Side-chain preferences of a minibinder for a Bacteroidota carrier domain

The binder covers a mostly helical surface of a carrier domain-containing protein from Bacteroidota, where aliphatic side chains lie among acidic and small polar ones. It is a 94-residue minibinder that meets this surface with its first helix and first strand. All structures and effects on binding described here are computed, not measured.

Target sequence: MTKDEIKAEIKGVIEPYVMQKELLDNLSDEIQLIGDLKINSAHVVDIVLDIEEKYDITIDDESINKMNTIGEAIEVILEKMKKD

Starting binder sequence: GFTIVEVYAVFKAIIRAVRRIARRHGVDISAVGSGDQPDVLDLTLRVRSSLRIVEEVEDAVLRELPDHEVSFEVEPAPDDPGVYILRIRILKPQ

This is the structural model for those sequences.
Amino acid sequence: MTKDEIKAEIKGVIEPYVMQKELLDNLSDEIQLIGDLKINSAHVVDIVLDIEEKYDITIDDESINKMNTIGEAIEVILEKMKKD
Amino acid sequence: GFTIVEVYAVFKAIIRAVRRIARRHGVDISAVGSGDQPDVLDLTLRVRSSLRIVEEVEDAVLRELPDHEVSFEVEPAPDDPGVYILRIRILKPQ
């Protein structure tokens, strides 16, 4: 899958947790899940669990340090998909 | 205090257990708020079910976090009959 395809699918996964929906219209790689989208820490867990199920991958606890932005999250997903 | 990885691991343990309970009983339990201070984590859940299910959630949290000091506050949701607000406070082990 390409990065653009994963970004589009991630947009759908995070949408239920984003208060300001218009931020999803222009989802750049630099957008922060917590700082910009205002997703609370518990919902980050919900998102990760949904992603793990969607792609049949495991995102270990240490990977959370590398998933602060949309672009970083995409890279982690791509990395875990290659190993699986 | 709690590191980012530790916060994630604690919330993950709780939310996975909560999802399992919700699925088993066919009820709606959702996270609606969270906080992370240096030594204290807070997680707020809405439980659209009975107090018995709230107690099952509390028991599951204690089983998932045997090394943490955990406390619970439960109140009916003021504007939504049939819903309880469960506040979970987690302290880092000494």
């Amino acid at each position: 899958m390409t990065k653009d395809e994963i970004k589009a699918e991630i947009k759908g996964v995070i949408e239920p947790y984003v208060m300001q929906k218009e931020l999803l219209d222009n989802l750049s790689d630099e957008i922060q899940l917590i700082g910009d989208l205002k997703i609370n820490s518990a919902h980050v867990v919900d998102i990760v669990l949904d992603i793990e199920e969607k792609y049949d991958i495991t995102i270990d606890d240490e990977s959370i340090n590398k998933m602060n932005t949309i672009g970083e999250a995409i890279e982690v997903i791509l990395e875990k998909m290659k190993k699986d | 205090g709690f590191t980012i990885v530790e916060v994630y691991a604690v919330f993950k343990a709780i939310i996975r257990a909560v999802r399992r309970i919700a699925r088993r009983h066919g009820v709606d339990i959702s996270a609606v708020g969270s906080g992370d201070q240096p030594d204290v984590l807070d997680l707020t859940l809405r439980v659209r079910s009975s107090l018995r299910i709230v107690e099952e959630v509390e028991d599951a949290v204690l089983r998932e976090l045997p090394d943490h000091e955990v406390s619970f506050e439960v109140e009916p949701a003021p504007d939504d009959p049939g819903v309880y607000i469960l506040r979970i406070r987690i302290l880092k082990p000494q």

Each design makes one swap in the current lead, the best binder so far, and is compared with it.

The first design makes I4M in the binder's first helix, where Ile4 only grazes target Ile64 and Asn65. The swap is predicted to improve binding and is carried forward. Methionine touches the same pair just as lightly, so its own contacts do not explain the gain, although binder Ser34 picks up a hydrogen bond to target Asn40.

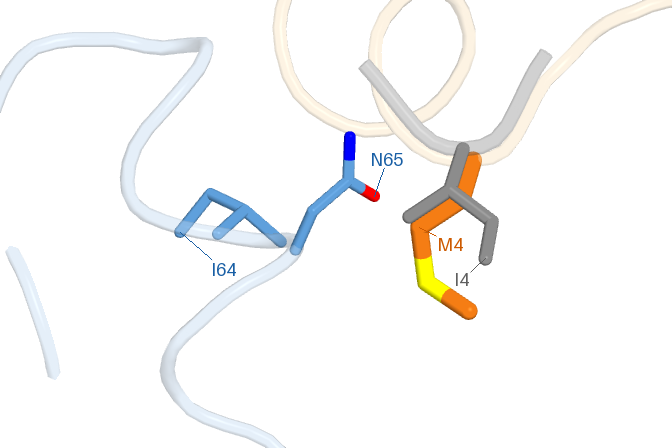
I4M beside target Ile64 and Asn65, with the old side chain in gray, the new one in orange and target residues in blue. Only one of the repeated predictions is pictured each time, with dashes for its possible hydrogen bonds; the discussion ignores those that don't recur across predictions.

Y8K replaces a tyrosine on the same helix that rests against target Val45, Val48, Asp61 and Ile64. Predicted affinity falls sharply. Lysine packs only against target Asn65, and binder Ser34 loses its hydrogen bond to the backbone of target Ala42. A slender, charged chain probably cannot cover this largely nonpolar patch as a ring does.

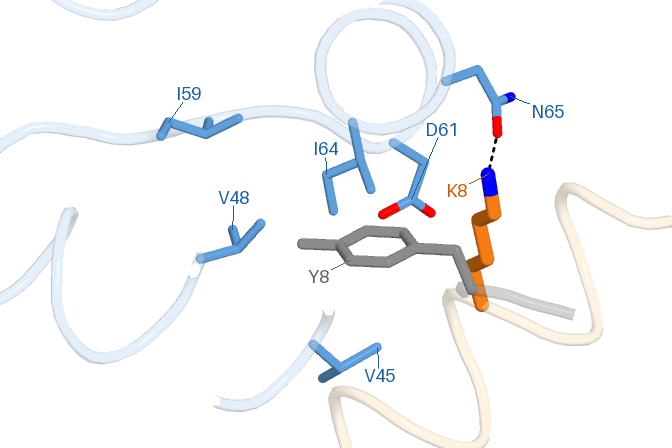
Y8K with target Val45, Val48, Ile59, Asp61, Ile64 and Asn65.

Farther along the helix, I15L changes a residue that sits on target Ala42 and Val45. This design is predicted to bind better and becomes the current lead. Leucine keeps both partners, and its different branching may fit them more comfortably. Binder Val5 also gains target Glu62 and Asn65, while binder Tyr8 trades target Val45, Val48 and Asp61 for Ser41.

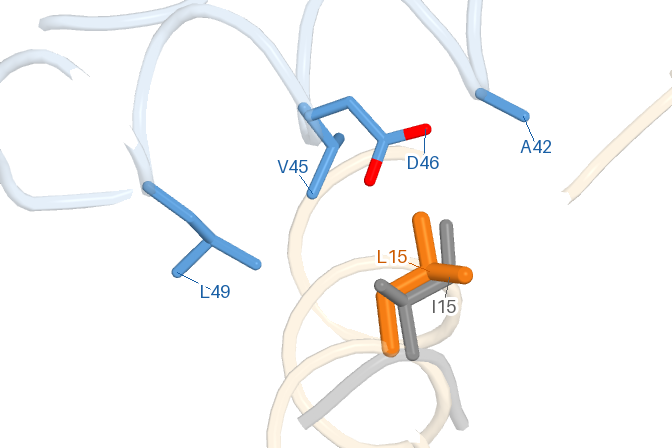
I15L with target Ala42, Val45, Asp46 and Leu49.

L15R puts arginine in place of that leucine, over target Ala42 and Val45. It is strongly disfavored by the calculation. No reliable bound arrangement emerges, so there are no new contacts to inspect, but burying a large charged group against nonpolar side chains is likely to be costly.

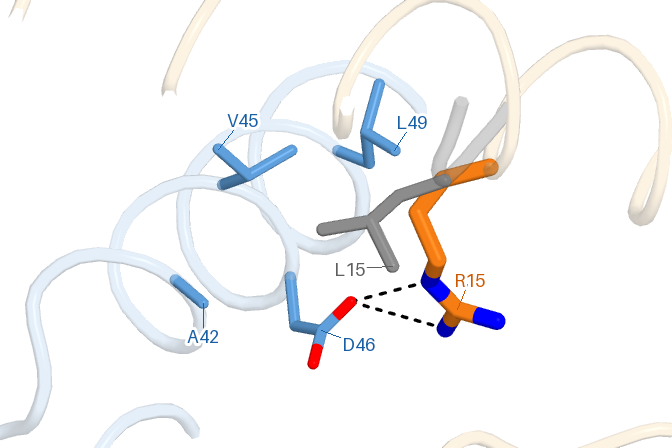
L15R with target Ala42, Val45, Asp46 and Leu49.

With L15A, the leucine touching target Ala42 and Val45 becomes a single methyl side chain. Predicted affinity is lower. Alanine only brushes target Val45, Asp46 and Leu49, and a new salt bridge from binder Arg16 to target Glu52 apparently does not make up for the lost packing.

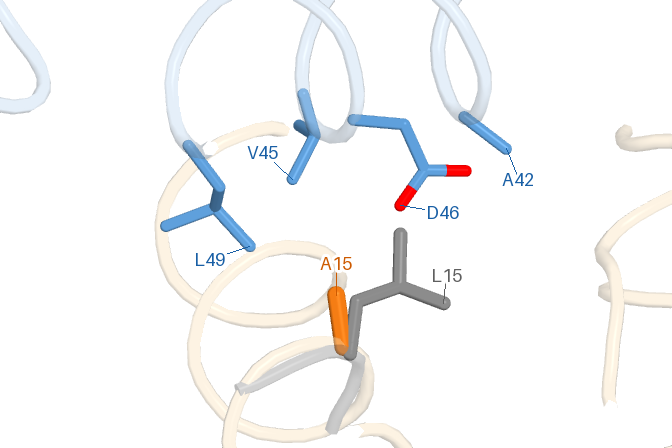
L15A with target Ala42, Val45, Asp46 and Leu49.

The next design, L15E, places glutamate where leucine meets target Ala42 and Val45. It is predicted to bind far worse, and the complex cannot be modelled with confidence. A carboxylate would probably have to shed water on this nonpolar spot, and nearby target Asp46 may also repel it.

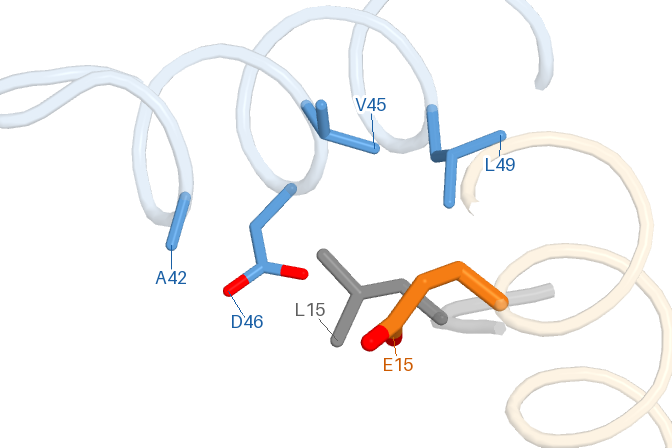
L15E with target Ala42, Val45, Asp46 and Leu49.

Y8T returns to binder Tyr8, which in the current lead lies against target Ser41, Val44, Ile64 and Asn65. The swap is predicted to impair binding severely. Threonine packs against target Asp61 and Ile64 and hydrogen-bonds to Asn65, but binder Val5 loses its packing. New salt bridges from binder Lys12 and Arg16 seem a poor substitute for the ring's broad contact.

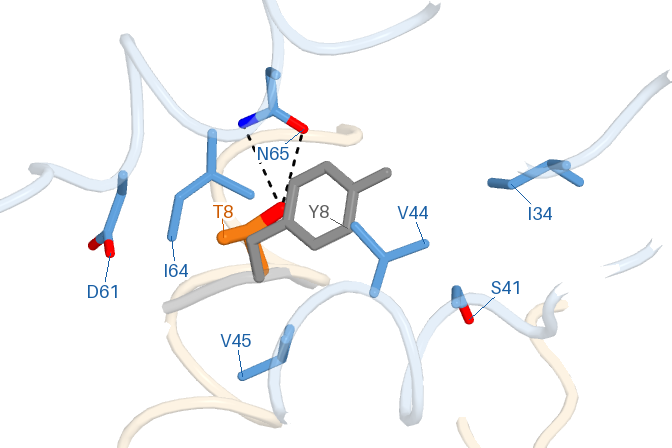
Y8T among target residues including Ser41, Val44, Asp61, Ile64 and Asn65.

Y8V exchanges the same tyrosine, on target Ser41, Val44, Ile64 and Asn65, for valine. Predicted affinity is much lower. Valine reaches only target Asp61 and Ile64, and binder Val5 and Ala9 lose contacts, although binder Lys12 gains a salt bridge to Asp61. Nonpolar character alone appears insufficient here without the ring's size and shape.

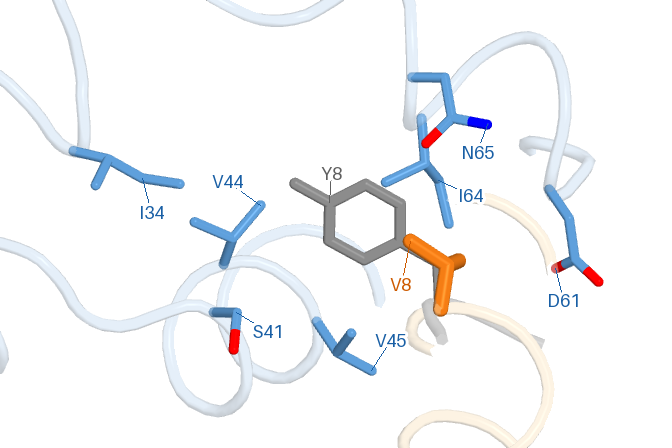
Y8V among target residues including Ser41, Val44, Asp61, Ile64 and Asn65.

In M4G, glycine replaces a methionine that now skims target Ser41 and Asn65. The design is predicted to bind worse. Glycine makes no lasting contact, binder Val5 loses target Glu62 and Asn65, and binder Tyr8 shifts from target Ser41 toward Val45 and Val48. Methionine favors helices more than isoleucine does, and glycine much less, so helix stability could explain both swaps at this position.

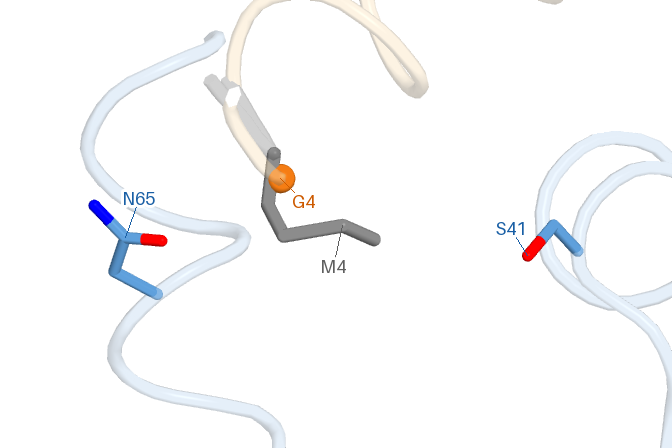
M4G with target Ser41 and Asn65.

L15K brings lysine to the leucine's place on target Ala42 and Val45. Predicted affinity falls steeply, and no dependable binding geometry is found. As with arginine and glutamate, the likely cause is a charge on a spot that suits a hydrocarbon.

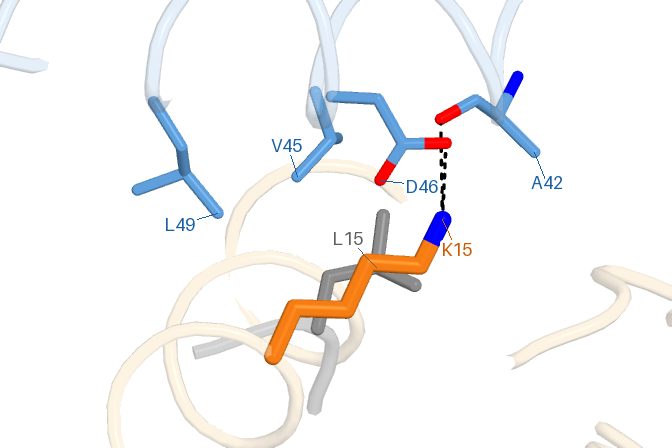
L15K with target Ala42, Val45, Asp46 and Leu49.

K12R alters a mid-helix lysine that lies across target Val45 and Leu49, forms a salt bridge with Glu52 and hydrogen-bonds to the backbone of Ile59. The swap is heavily disfavored by the calculation. Arginine retains only the salt bridge, and binder Val5 and Tyr8 rearrange much as in M4G. The broad guanidinium group may not fit where lysine's compact tip does.

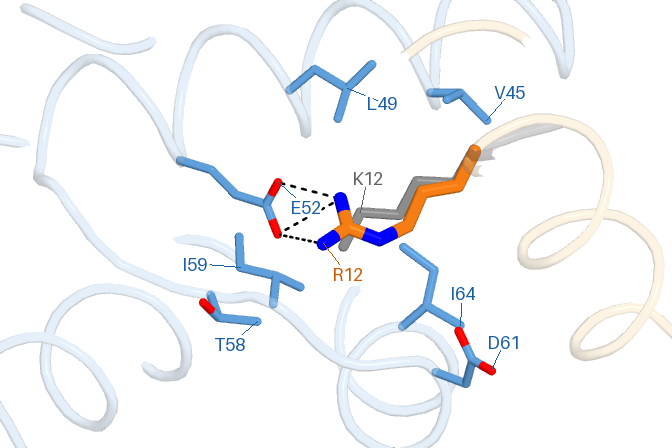
K12R among target residues including Val45, Leu49, Glu52 and Ile59.

R19K changes a helix arginine that forms salt bridges with target Asp46 and Asp50, hydrogen-bonds to the Asp46 backbone and leans on Leu49. This design is predicted to bind much worse. Lysine keeps the bridges and the packing but loses the backbone bond, while binder Arg23 gains a bridge to target Glu53. Arginine's ability to donate several hydrogen bonds at once probably matters beyond its charge.

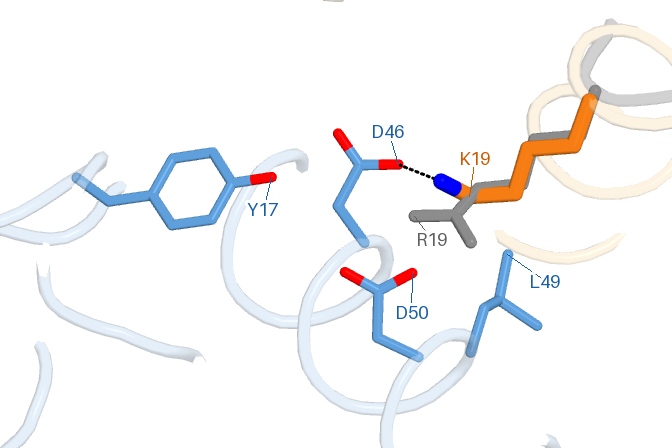
R19K with target Tyr17, Asp46, Leu49 and Asp50.

V74T lies in the binder's third strand, where valine has no persistent contact with the target. Predicted affinity is essentially unchanged, and the current lead keeps valine. Threonine makes no steady contact either, and its similar shape presumably leaves the fold undisturbed.

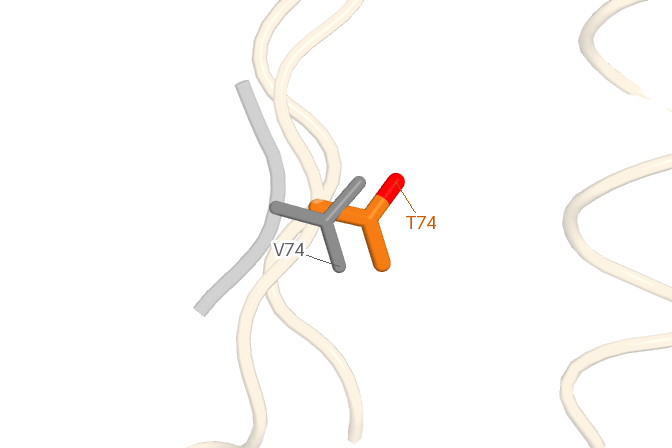
V74T, with no target residue near enough to be drawn.

Back on the first helix, R16F replaces an arginine that makes only glancing contact with target Leu49. The swap is predicted to impair binding greatly, leaving no trustworthy model of the complex. The old contact does not explain so large an effect, though losing a positive charge near an acidic surface may contribute.

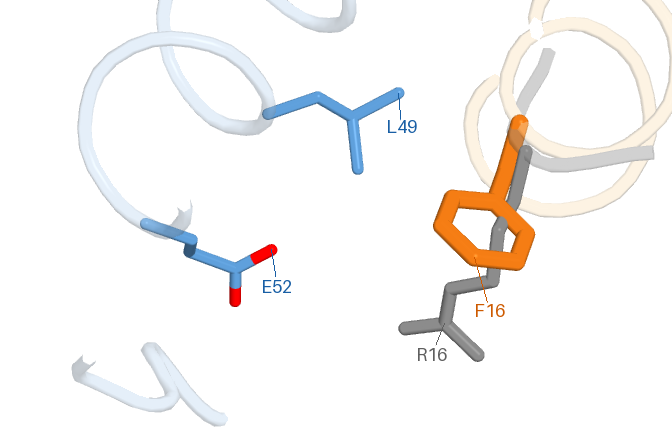
R16F with target Leu49 and Glu52.

D36E adds one methylene to an aspartate in the binder's first strand that lightly touches target Ser41. Predicted affinity rises, and this design becomes the current lead. Glutamate forms a hydrogen bond to Ser41, probably because the longer chain brings its carboxylate within reach.

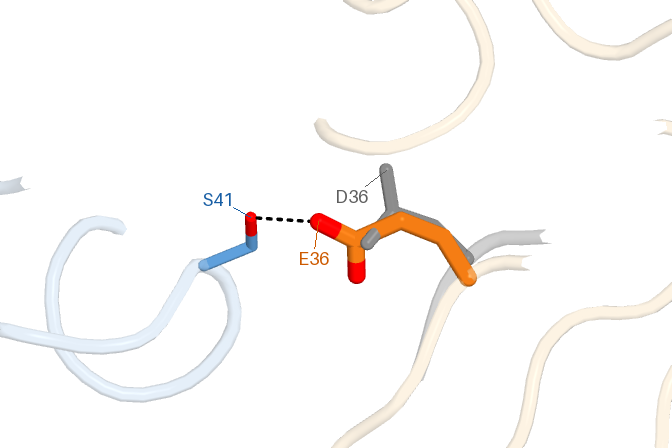
D36E with target Ser41.

A9F puts phenylalanine at a helix position where alanine sits against target Asp61. Predicted affinity is far lower. The ring scarcely meets Asp61, binder Val5 loses target Glu62 and Asn65, and binder Tyr8 moves from target Ser41 toward Val48, Ile59 and Asp61. The added bulk may disturb how the helix seats.

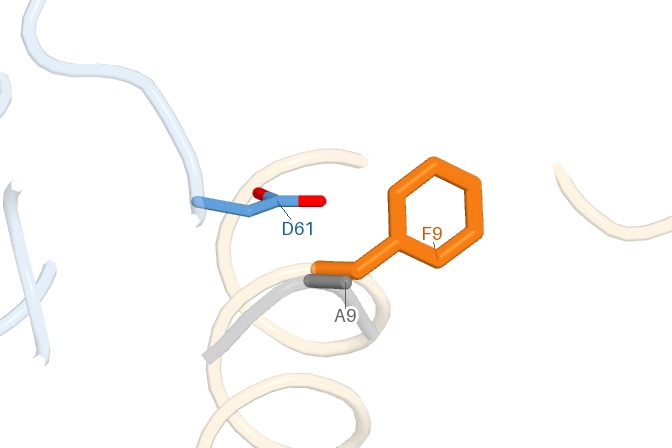
A9F with target Asp61.

In the first strand, S34Q replaces a serine that touches target Ala42 and hydrogen-bonds to its backbone. The design is predicted to bind about as well as the current lead, so serine stays. Glutamine keeps that bond, adds one to the backbone of target Ser41 and packs against Asn40 and Ser41. The cost of ordering a longer chain may cancel these gains.

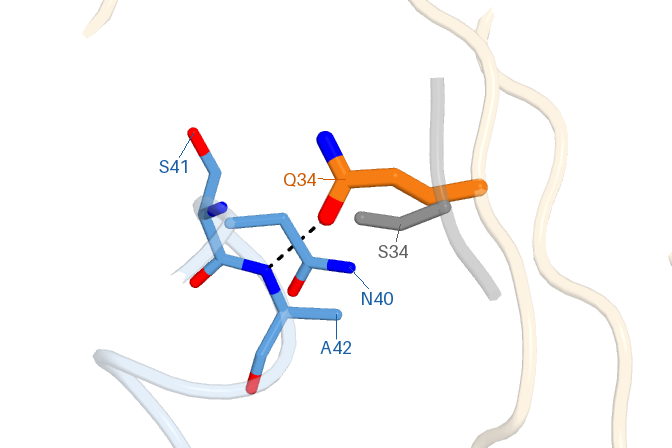
S34Q with target Asn40, Ser41 and Ala42.

The best design in the series combines I4M, I15L and D36E. It is predicted to bind far better than the start, and its interface is modelled with confidence.

Final binder sequence: GFTMVEVYAVFKAILRAVRRIARRHGVDISAVGSGEQPDVLDLTLRVRSSLRIVEEVEDAVLRELPDHEVSFEVEPAPDDPGVYILRIRILKPQ

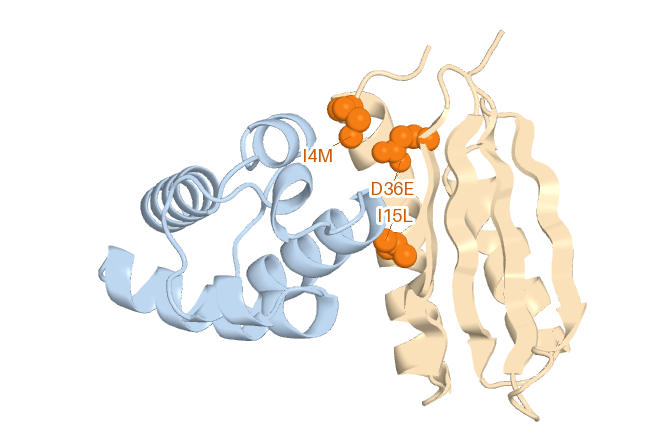
The whole final complex, with the target in pale blue, the binder in pale orange and side chains that differ from the start as orange spheres.

Against this target, the predictions favor a binder helix whose positions 8, 12, 15 and 19 carry the interface. Tyr8 supplies a broad ring over target Ser41, Val44, Ile64 and Asn65, and Leu15 supplies an aliphatic side chain for target Ala42 and Val45. Lys12 and Arg19 each combine packing, charge pairing and a hydrogen bond to the target backbone, with lysine preferred opposite target Glu52 and arginine opposite Asp46 and Asp50. Around this core, the calculation favors binder Met4, a small Ala9, Arg16 over phenylalanine, and Glu36 reaching target Ser41. Binder position 34 accepts serine or glutamine, and position 74 valine or threonine.

The predictions argue against either charge or a very short side chain at binder position 15, loss of the ring at 8, glycine at 4, and phenylalanine at 9 or 16. They also disfavor interchanging lysine and arginine at 12 and 19, where keeping the salt bridges is not enough to keep the predicted affinity.